# A helical minibinder against a nucleoside hydrolase

We begin with an 82-residue minibinder that lays two helices across a largely helical face of its target, the inosine-uridine preferring nucleoside hydrolase from Bacilli. All the structures and binding effects here are computed, not measured at the bench.

The target: MGGGSFGNKTPAAEFNIYVDAEAAKVVFESGAKLTMVGLDLTHQALAQDREIAAIENIDGEVAAFTVELLKFFRSTYLDVFEIDGGPIHDACCIAYCINPEVFTTKQLHVDIEVKAEHTYGMTVIDYHHVLEKEPNAHVAMELNQDIFWDMLYSSLRNLNK

The starting design: GDEDERDLEEIFVLILFAAILLQADEDIERMEKRARRKGKDGDDSGENRERVKAMKERLKELQEKFSKLAEELEEEAEERRR

The two are predicted to dock like this:
């Protein structure tokens, strides 16, 4: 999924929501059970020296390729965003499907801005229940770093057997 | 069972690889636009353009390695199911 309390396409809007904010609004208003994994969470999953070193100690072609990718991505992400690390956006969603303990969630009401010029595509998250509306999403709050990275390390070891 | 868990781990890793490659491609595109603006504005060196070119070549190489590795993993998954 996408979104967040800040943006990467505009100051207010995350890229995936911005490209089709009308569709995102329909999904959030649908009554479907959904979990929003936004930039606030994915920026907690940064592949830095410690994580890369751990993967370098795993034997196998898949692990070696992972190291190549993470080092490359880290260099491109640092150049563009000046953040040392590589957030792993979509992988957090898959990790949650495998093990829901990988991050905590909070049931909140989320609206999608579709009209205003400066906030188009913003995910408007009612963290403090100011609107007194029924929650419509599980919003990812805090990544369990140990669980997330251990899942990756375990997966890499198992794929090399 | 165990095969289902292995399939989920494979999907997890393959989605990770695909997501990294897609994001890096977008990052390189932004770097390219920045390099064009600096080149248009004056005596900016070709260093930024050469770095973008090298990163594009590296990305293509990694995409090719990803495709090969994904094919190998799929072949191994098929052998497990026999």
């Amino acid at each position: 999924m996408g979104g967040g309390s800040f943006g990467n396409k505009t100051p207010a809007a995350e890229f995936n929501i911005y490209v089709d904010a009308e569709a995102a609004k329909v999904v959030f208003e649908s009554g479907a059970k959904l979990t929003m994994v936004g930039l606030d969470l994915t920026h907690q999953a940064l592949a830095q020296d410690r994580e890369i070193a751990a993967i370098e100690n795993i034997d196998g072609e898949v692990a070696a390729f992972t190291v190549e990718l993470l080092k490359f991505f880290r260099s491109t992400y640092l150049d563009v965003f000046e953040i040392d690390g590589g957030p792993i956006h979509d992988a957090c969603c898959i990790a949650y499907c495998i093990n829901p303990e990988v991050f905590t969630t909070k049931q909140l009401h989320v609206d999608i801005e579709v009209k205003a010029e400066h906030t188009y595509g913003m995910t408007v998250i009612d963290y403090h229940h100011v609107l007194e509306k029924e929650p419509n999403a599980h919003v990812a709050m805090e990544l369990n770093q140990d669980i997330f990275w251990d899942m990756l390390y375990s997966s890499l070891r198992n794929l090399n057997k | 069972g165990d095969e289902d868990e292995r399939d989920l781990e494979e999907i997890f890793v393959l989605i990770l690889f695909a997501a990294i490659l897609l994001q890096a491609d977008e990052d390189i595109e932004r770097m390219e636009k920045r390099a064009r603006r600096k080149g248009k504005d004056g005596d900016d060196s070709g260093e930024n353009r050469e770095r973008v070119k090298a990163m594009k070549e590296r990305l293509k190489e990694l995409q090719e390695k990803f495709s090969k590795l994904a094919e190998e993993l799929e072949e191994e998954a098929e052998e497990r199911r026999r």

The binder's first helix supplies a greasy stripe. Phe12 and Leu16 settle around target Ala91 and Leu152, while Phe17, Ile20 and Leu21 gather at target Leu69. The second helix covers target Phe65 and Phe72 and forms salt bridges with target Glu68 and Asp79.

Every swap is made in the binder, on the best design so far, which we call the current lead.

## Along the two helices

First comes arginine in place of Lys65, with isoleucine in place of Leu69. The predicted outcome is no real change in binding, so the lead stays. Arginine keeps the positive charge and the salt bridge to target Glu68. Isoleucine still meets target Glu61 and Phe65, though it lets go of Val62.

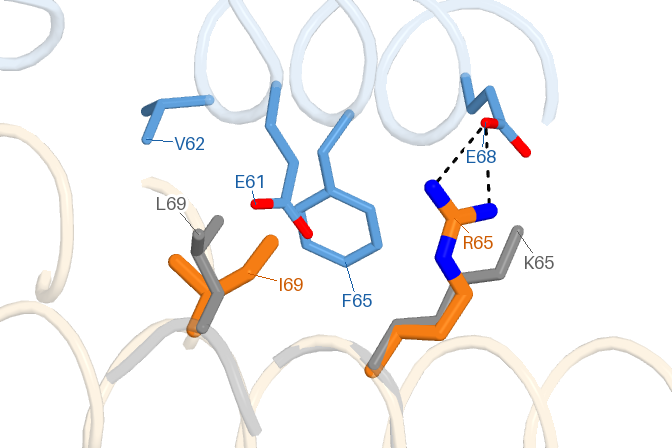
Arginine at 65 and isoleucine at 69 near target Glu61, Phe65 and Glu68, with old side chains gray, new ones orange and target residues blue. In every panel, a dashed line is a polar contact in that particular model; the text follows the consensus of the predictions, so the two can differ.

Next, take serine in place of Val13, valine in place of Leu21 and methionine in place of Leu62. Predicted binding strength is far lower than for the current lead. The original residues cover target Leu156, Leu159, Leu69 and Phe72, but this design cannot be placed reliably on the target. Polar serine among leucines is a plausible cause, though we cannot separate the swaps.

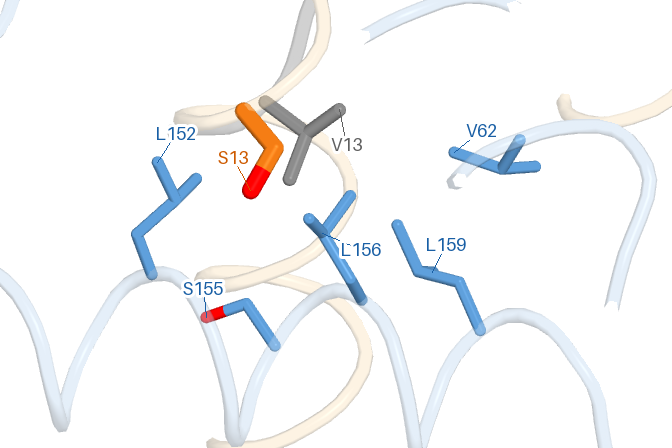
Serine at 13, laid onto the earlier design's pose, near target Leu152, Leu156 and Leu159.

Now consider serine in place of Glu9, glutamine in place of Ala19 and asparagine in place of Asp27. Together they are predicted to benefit binding, and this design becomes the lead. Where alanine has no steady partner, glutamine hydrogen-bonds to the backbone of target Pro87, His89, Asp90 and Ala91. Asparagine keeps aspartate's contact with target Val80, adds Tyr77 and hydrogen-bonds to Thr76. Serine preserves a hydrogen bond to target Asn158. The new polar contacts probably help, although no swap is tested alone.

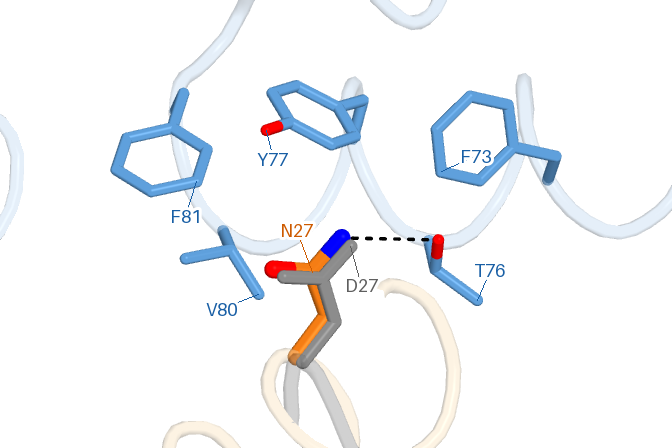
Asparagine at 27 among target Thr76, Tyr77 and Val80.

Our next design has tyrosine in place of Arg6, aspartate in place of Gln23 and glutamate in place of Arg30. It leaves modelled binding about as it is, and the lead stands. Positions 6 and 23 still touch target Leu159 and Phe73, respectively. Glutamate gives up arginine's hydrogen bond to the target's Asn8 backbone and its contact with Phe81, suggesting that neither is essential.

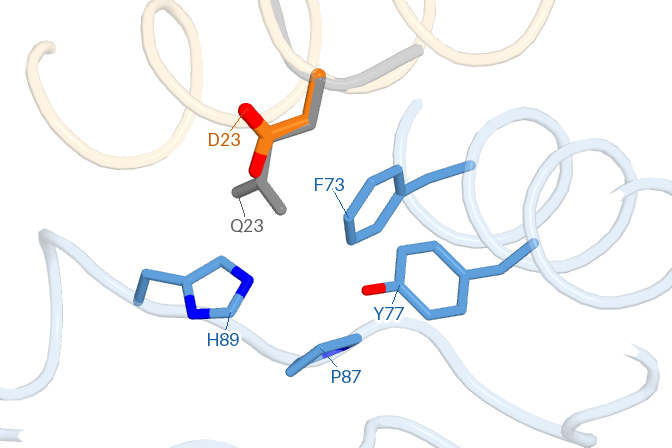
Aspartate at 23 near target Phe73, Tyr77, Pro87 and His89.

On the second helix, we have lysine in place of Arg58 and isoleucine in place of Leu69. No real effect on affinity is expected, so neither is kept. Lysine, like arginine, pairs with target Glu68 and lies against Phe72, while isoleucine again loses target Val62.

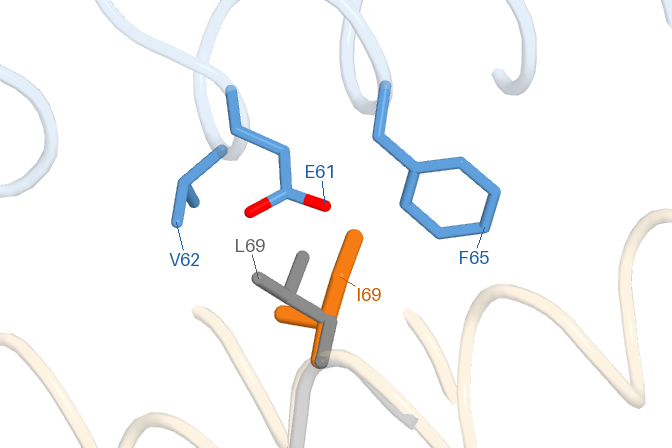
Isoleucine at 69 beside target Glu61, Val62 and Phe65.

## The hydrophobic middle and its flanks

Here is alanine in place of Val13, with asparagine in place of Phe17. Relative to the current lead, the pair weakens the predicted association. Valine rests against target Leu156 and Leu159, which alanine only grazes. Asparagine hydrogen-bonds to target Thr66 but loses the ring's contact with Val62. Thinner hydrophobic packing may explain the loss.

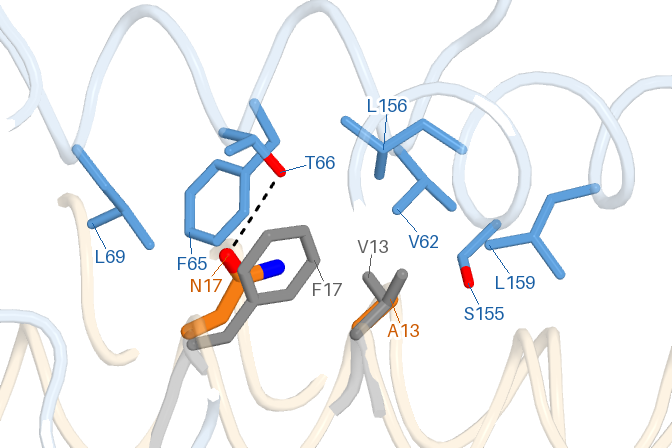
Alanine at 13 and asparagine at 17 near target Val62, Thr66, Leu156 and Leu159.

Then comes proline in place of Ile15, with phenylalanine in place of Leu73. The computed outcome is essentially unchanged binding, and we keep the lead. Proline retains target Ile94 but loses Asp90, while phenylalanine reaches target Leu159 where leucine only brushes Val62. Proline usually strains a helix, and the contacts do not explain its tolerance here.

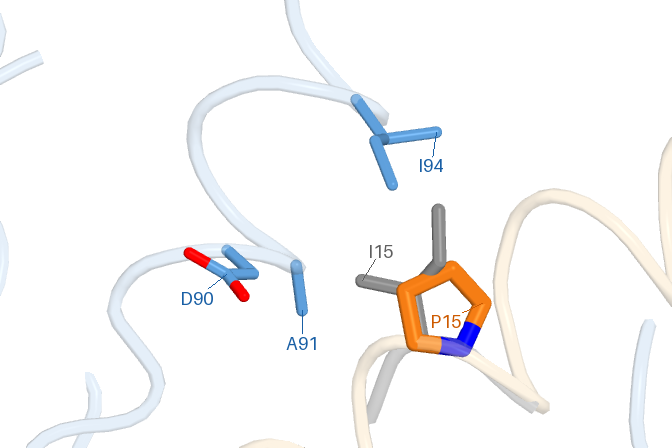
Proline at 15 beside target Asp90, Ala91 and Ile94.

Now we see isoleucine in place of Leu69 by itself. Predicted binding is level with the current lead, which stays. Target Glu61 and Phe65 remain in contact and Val62 drops away, so that contact appears dispensable at this position.

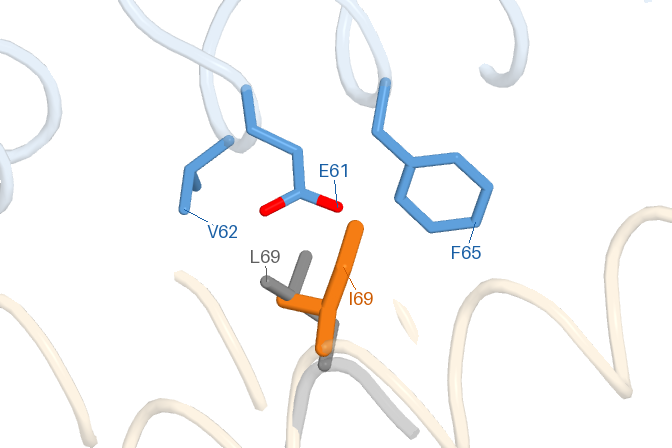
Isoleucine at 69 with target Glu61, Val62 and Phe65.

Take glutamine in place of Phe17 and tyrosine in place of Phe66. These swaps are predicted to be neutral and are not carried forward. Tyrosine keeps a ring on target Phe65. Glutamine loses target Val62 but still lies along Phe65 and Leu69 and hydrogen-bonds to Thr66. Those contacts resemble asparagine's, which hints that alanine at 13 contributes to the earlier loss.

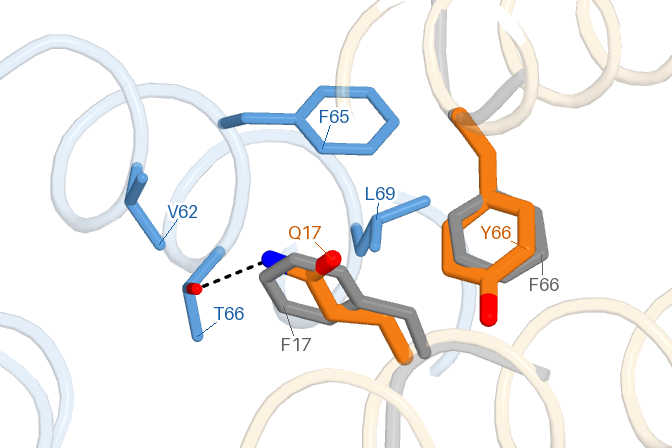
Glutamine at 17 and tyrosine at 66 around target Phe65, Thr66 and Leu69.

Next we have lysine in place of Leu16, phenylalanine in place of Arg51 and tyrosine in place of Leu73. This combination greatly weakens modelled binding. Leu16 nestles among target Ile88, Ala91 and Leu152, whereas lysine makes only glancing contact. Phenylalanine forfeits the salt bridge to target Asp79, and tyrosine picks up target Leu159. A charge in a greasy pocket and a broken ion pair could both be costly.

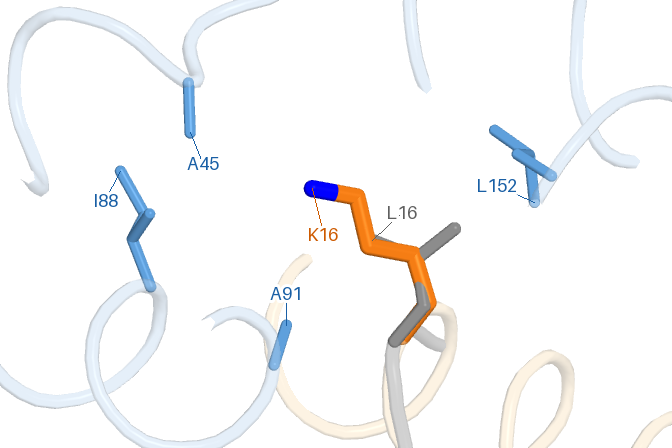
Lysine at 16 near target Ala45, Ile88, Ala91 and Leu152.

Consider tryptophan in place of Ile20, tyrosine in place of Leu21 and isoleucine in place of Asn27. The expected effect on affinity is strongly detrimental. Tryptophan adds target Leu70 and Ile88, but tyrosine leaves target Leu69 and isoleucine cannot hydrogen-bond to target Thr76. Binder Ala24 and Ile28 also come off target Phe72. Perhaps the bulky rings keep the helix from seating closely.

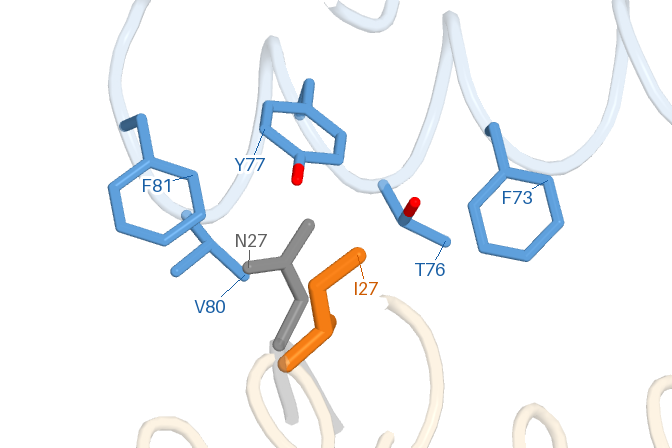
Isoleucine at 27 among target Phe73, Thr76 and Tyr77.

Now for a single swap, leucine in place of Phe12. Relative to the current lead, it strengthens the predicted association, and we carry it forward. Leucine holds target Ala91 and Ile94 while giving up the ring's other contacts, including Phe148 and Met151. Meanwhile, binder Ile20 gains target Leu70. A smaller residue may let the helix settle better, though the contacts alone do not establish why it helps.

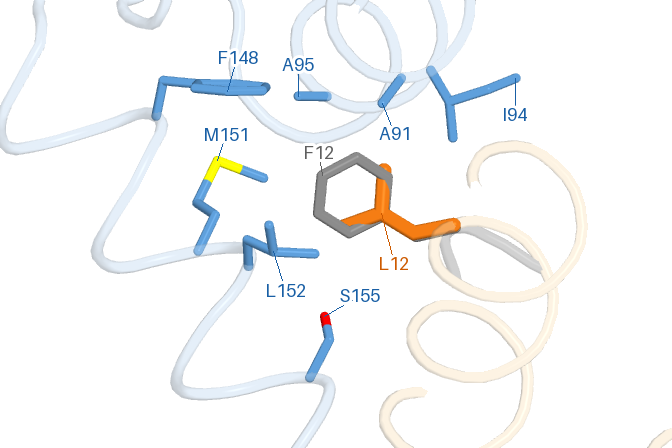
Leucine at 12 near target Ala91, Ile94, Phe148 and Met151.

Farther along is threonine in place of Ala24. The outcome is no real change in predicted binding, so alanine stays. Either residue touches target Phe72, and the added hydroxyl finds no hydrogen bond to the target.

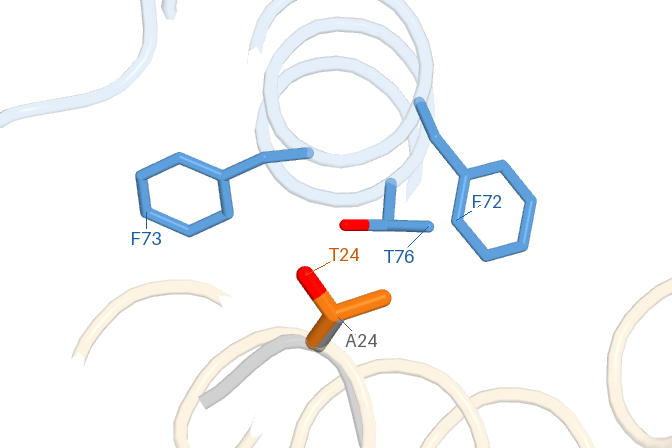
Threonine at 24 beside target Phe72, Phe73 and Thr76.

The next design puts threonine in place of Ile15 and tryptophan in place of Phe17. Computed binding strength is higher than for the current lead, and both swaps are adopted. Threonine keeps isoleucine's contacts with target Asp90 and Ile94. Tryptophan preserves packing against target Val62, Phe65 and Leu69 and adds a hydrogen bond to Thr66. Offering both a ring and a donor is a likely advantage, though threonine may contribute too.

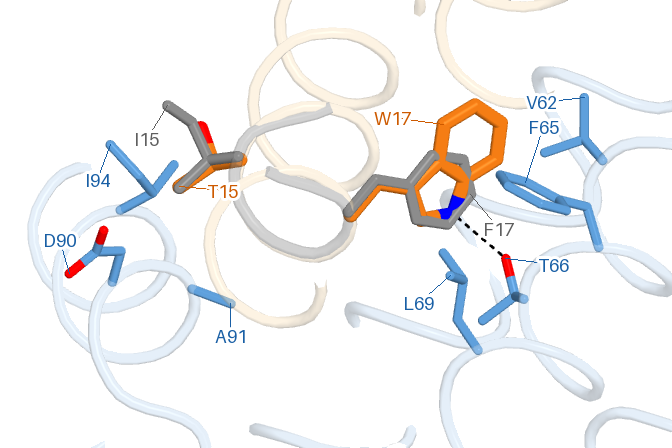
Threonine at 15 and tryptophan at 17 with target Phe65, Thr66, Asp90 and Ile94.

## Around the target helix from Glu61 to Phe81

Here we have threonine in place of Glu10 and arginine in place of Leu21. Applied to this binder, they are predicted to be detrimental. Position 10 only skims target Leu159 either way. Arginine, however, abandons leucine's contact with target Leu69 and finds no steady replacement, making it the likelier cause.

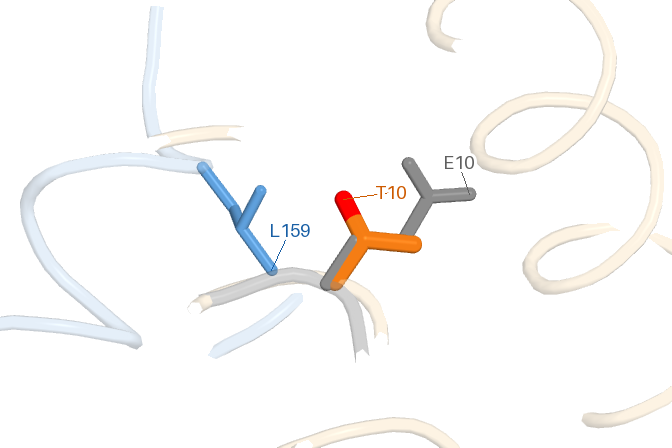
Threonine at 10 near target Leu159.

Next is asparagine in place of Glu72. It leaves predicted binding much as it is, and the lead holds. The swap removes a like-charge encounter with target Glu61, but also a salt bridge to target Lys161. The effects may cancel.

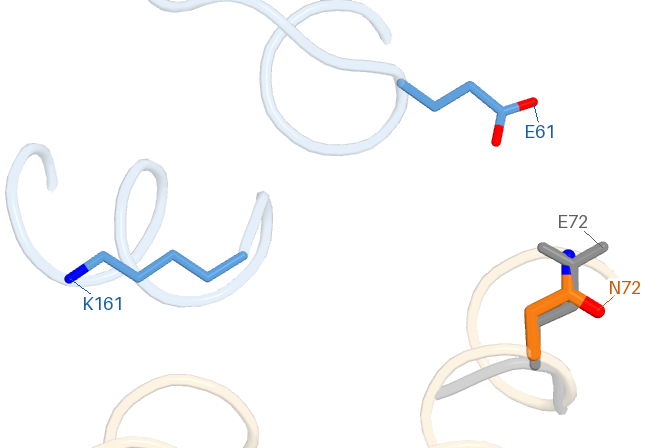
Asparagine at 72 with target Glu61 and Lys161.

Now take glutamine in place of Met31 and phenylalanine in place of Leu69. The expected effect on affinity is a loss. Glutamine trades methionine's packing against target Asp79 and Val80 for a hydrogen bond to the Thr76 backbone. Binder Asn27 and Arg30 also leave target Val80, and binder Arg51 loses its salt bridge. Phenylalanine gains target Val62, but the loosening around Val80 may outweigh that.

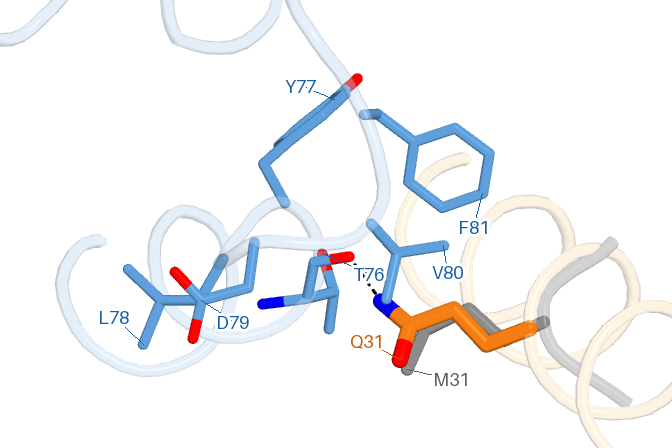
Glutamine at 31 near target Thr76, Asp79 and Val80.

Consider glutamine in place of Trp17, with leucine in place of Met55. Relative to the current lead, they weaken the modelled association. Glutamine keeps the hydrogen bond to target Thr66 but loses Val62, and leucine keeps target Phe72 but loses Thr76. Since the hydrogen bond survives, reduced packing at either position is a reasonable explanation.

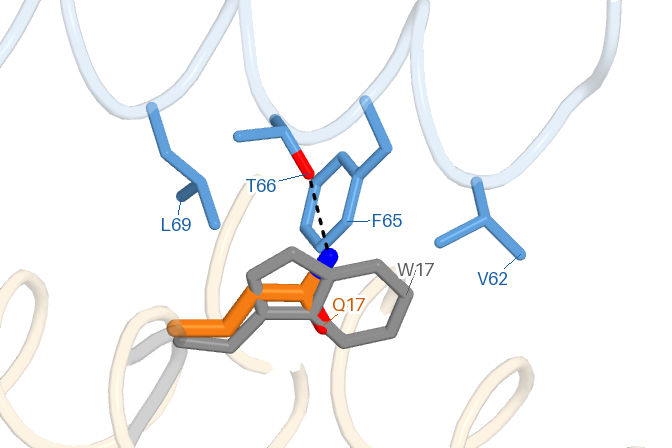
Glutamine at 17 among target Val62, Phe65, Thr66 and Leu69.

## The whole interface

The best design carries Ser9, Leu12, Thr15, Trp17, Gln19 and Asn27. It is predicted to bind far better than the start, with a confidently modelled interface.

Its sequence: GDEDERDLSEILVLTLWAQILLQADENIERMEKRARRKGKDGDDSGENRERVKAMKERLKELQEKFSKLAEELEEEAEERRR

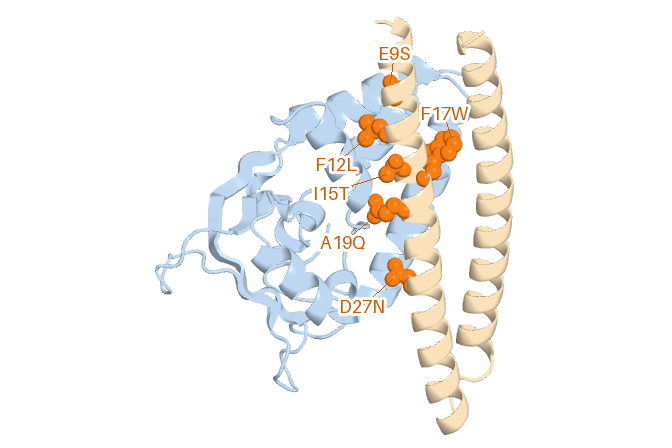
The final complex, with the target pale blue, the binder pale orange and side chains that differ from the start as orange spheres.

So what does this target want? The predictions favor a first helix with moderately sized hydrophobic residues at binder positions 12, 13, 16, 20 and 21. Leucine over phenylalanine at 12 is the one gain traced to a single swap.

Around that stripe, they favor hydrogen bonds that come with packing: binder Trp17 to target Thr66, binder Gln19 to the target backbone around His89, and binder Asn27 to target Thr76. Each arrives alongside other swaps, so its individual value is an inference. The favored design also keeps binder Met31 against target Val80, and positive charges at binder 51, 58 and 65 facing target Asp79 and Glu68. Lysine or arginine appears to serve at 58 and 65.

The predictions disfavor designs that shrink binder Val13, put a charge at 16 or 21, crowd large rings into 20 and 21 together, or loosen the hold on target Asp79 and Val80.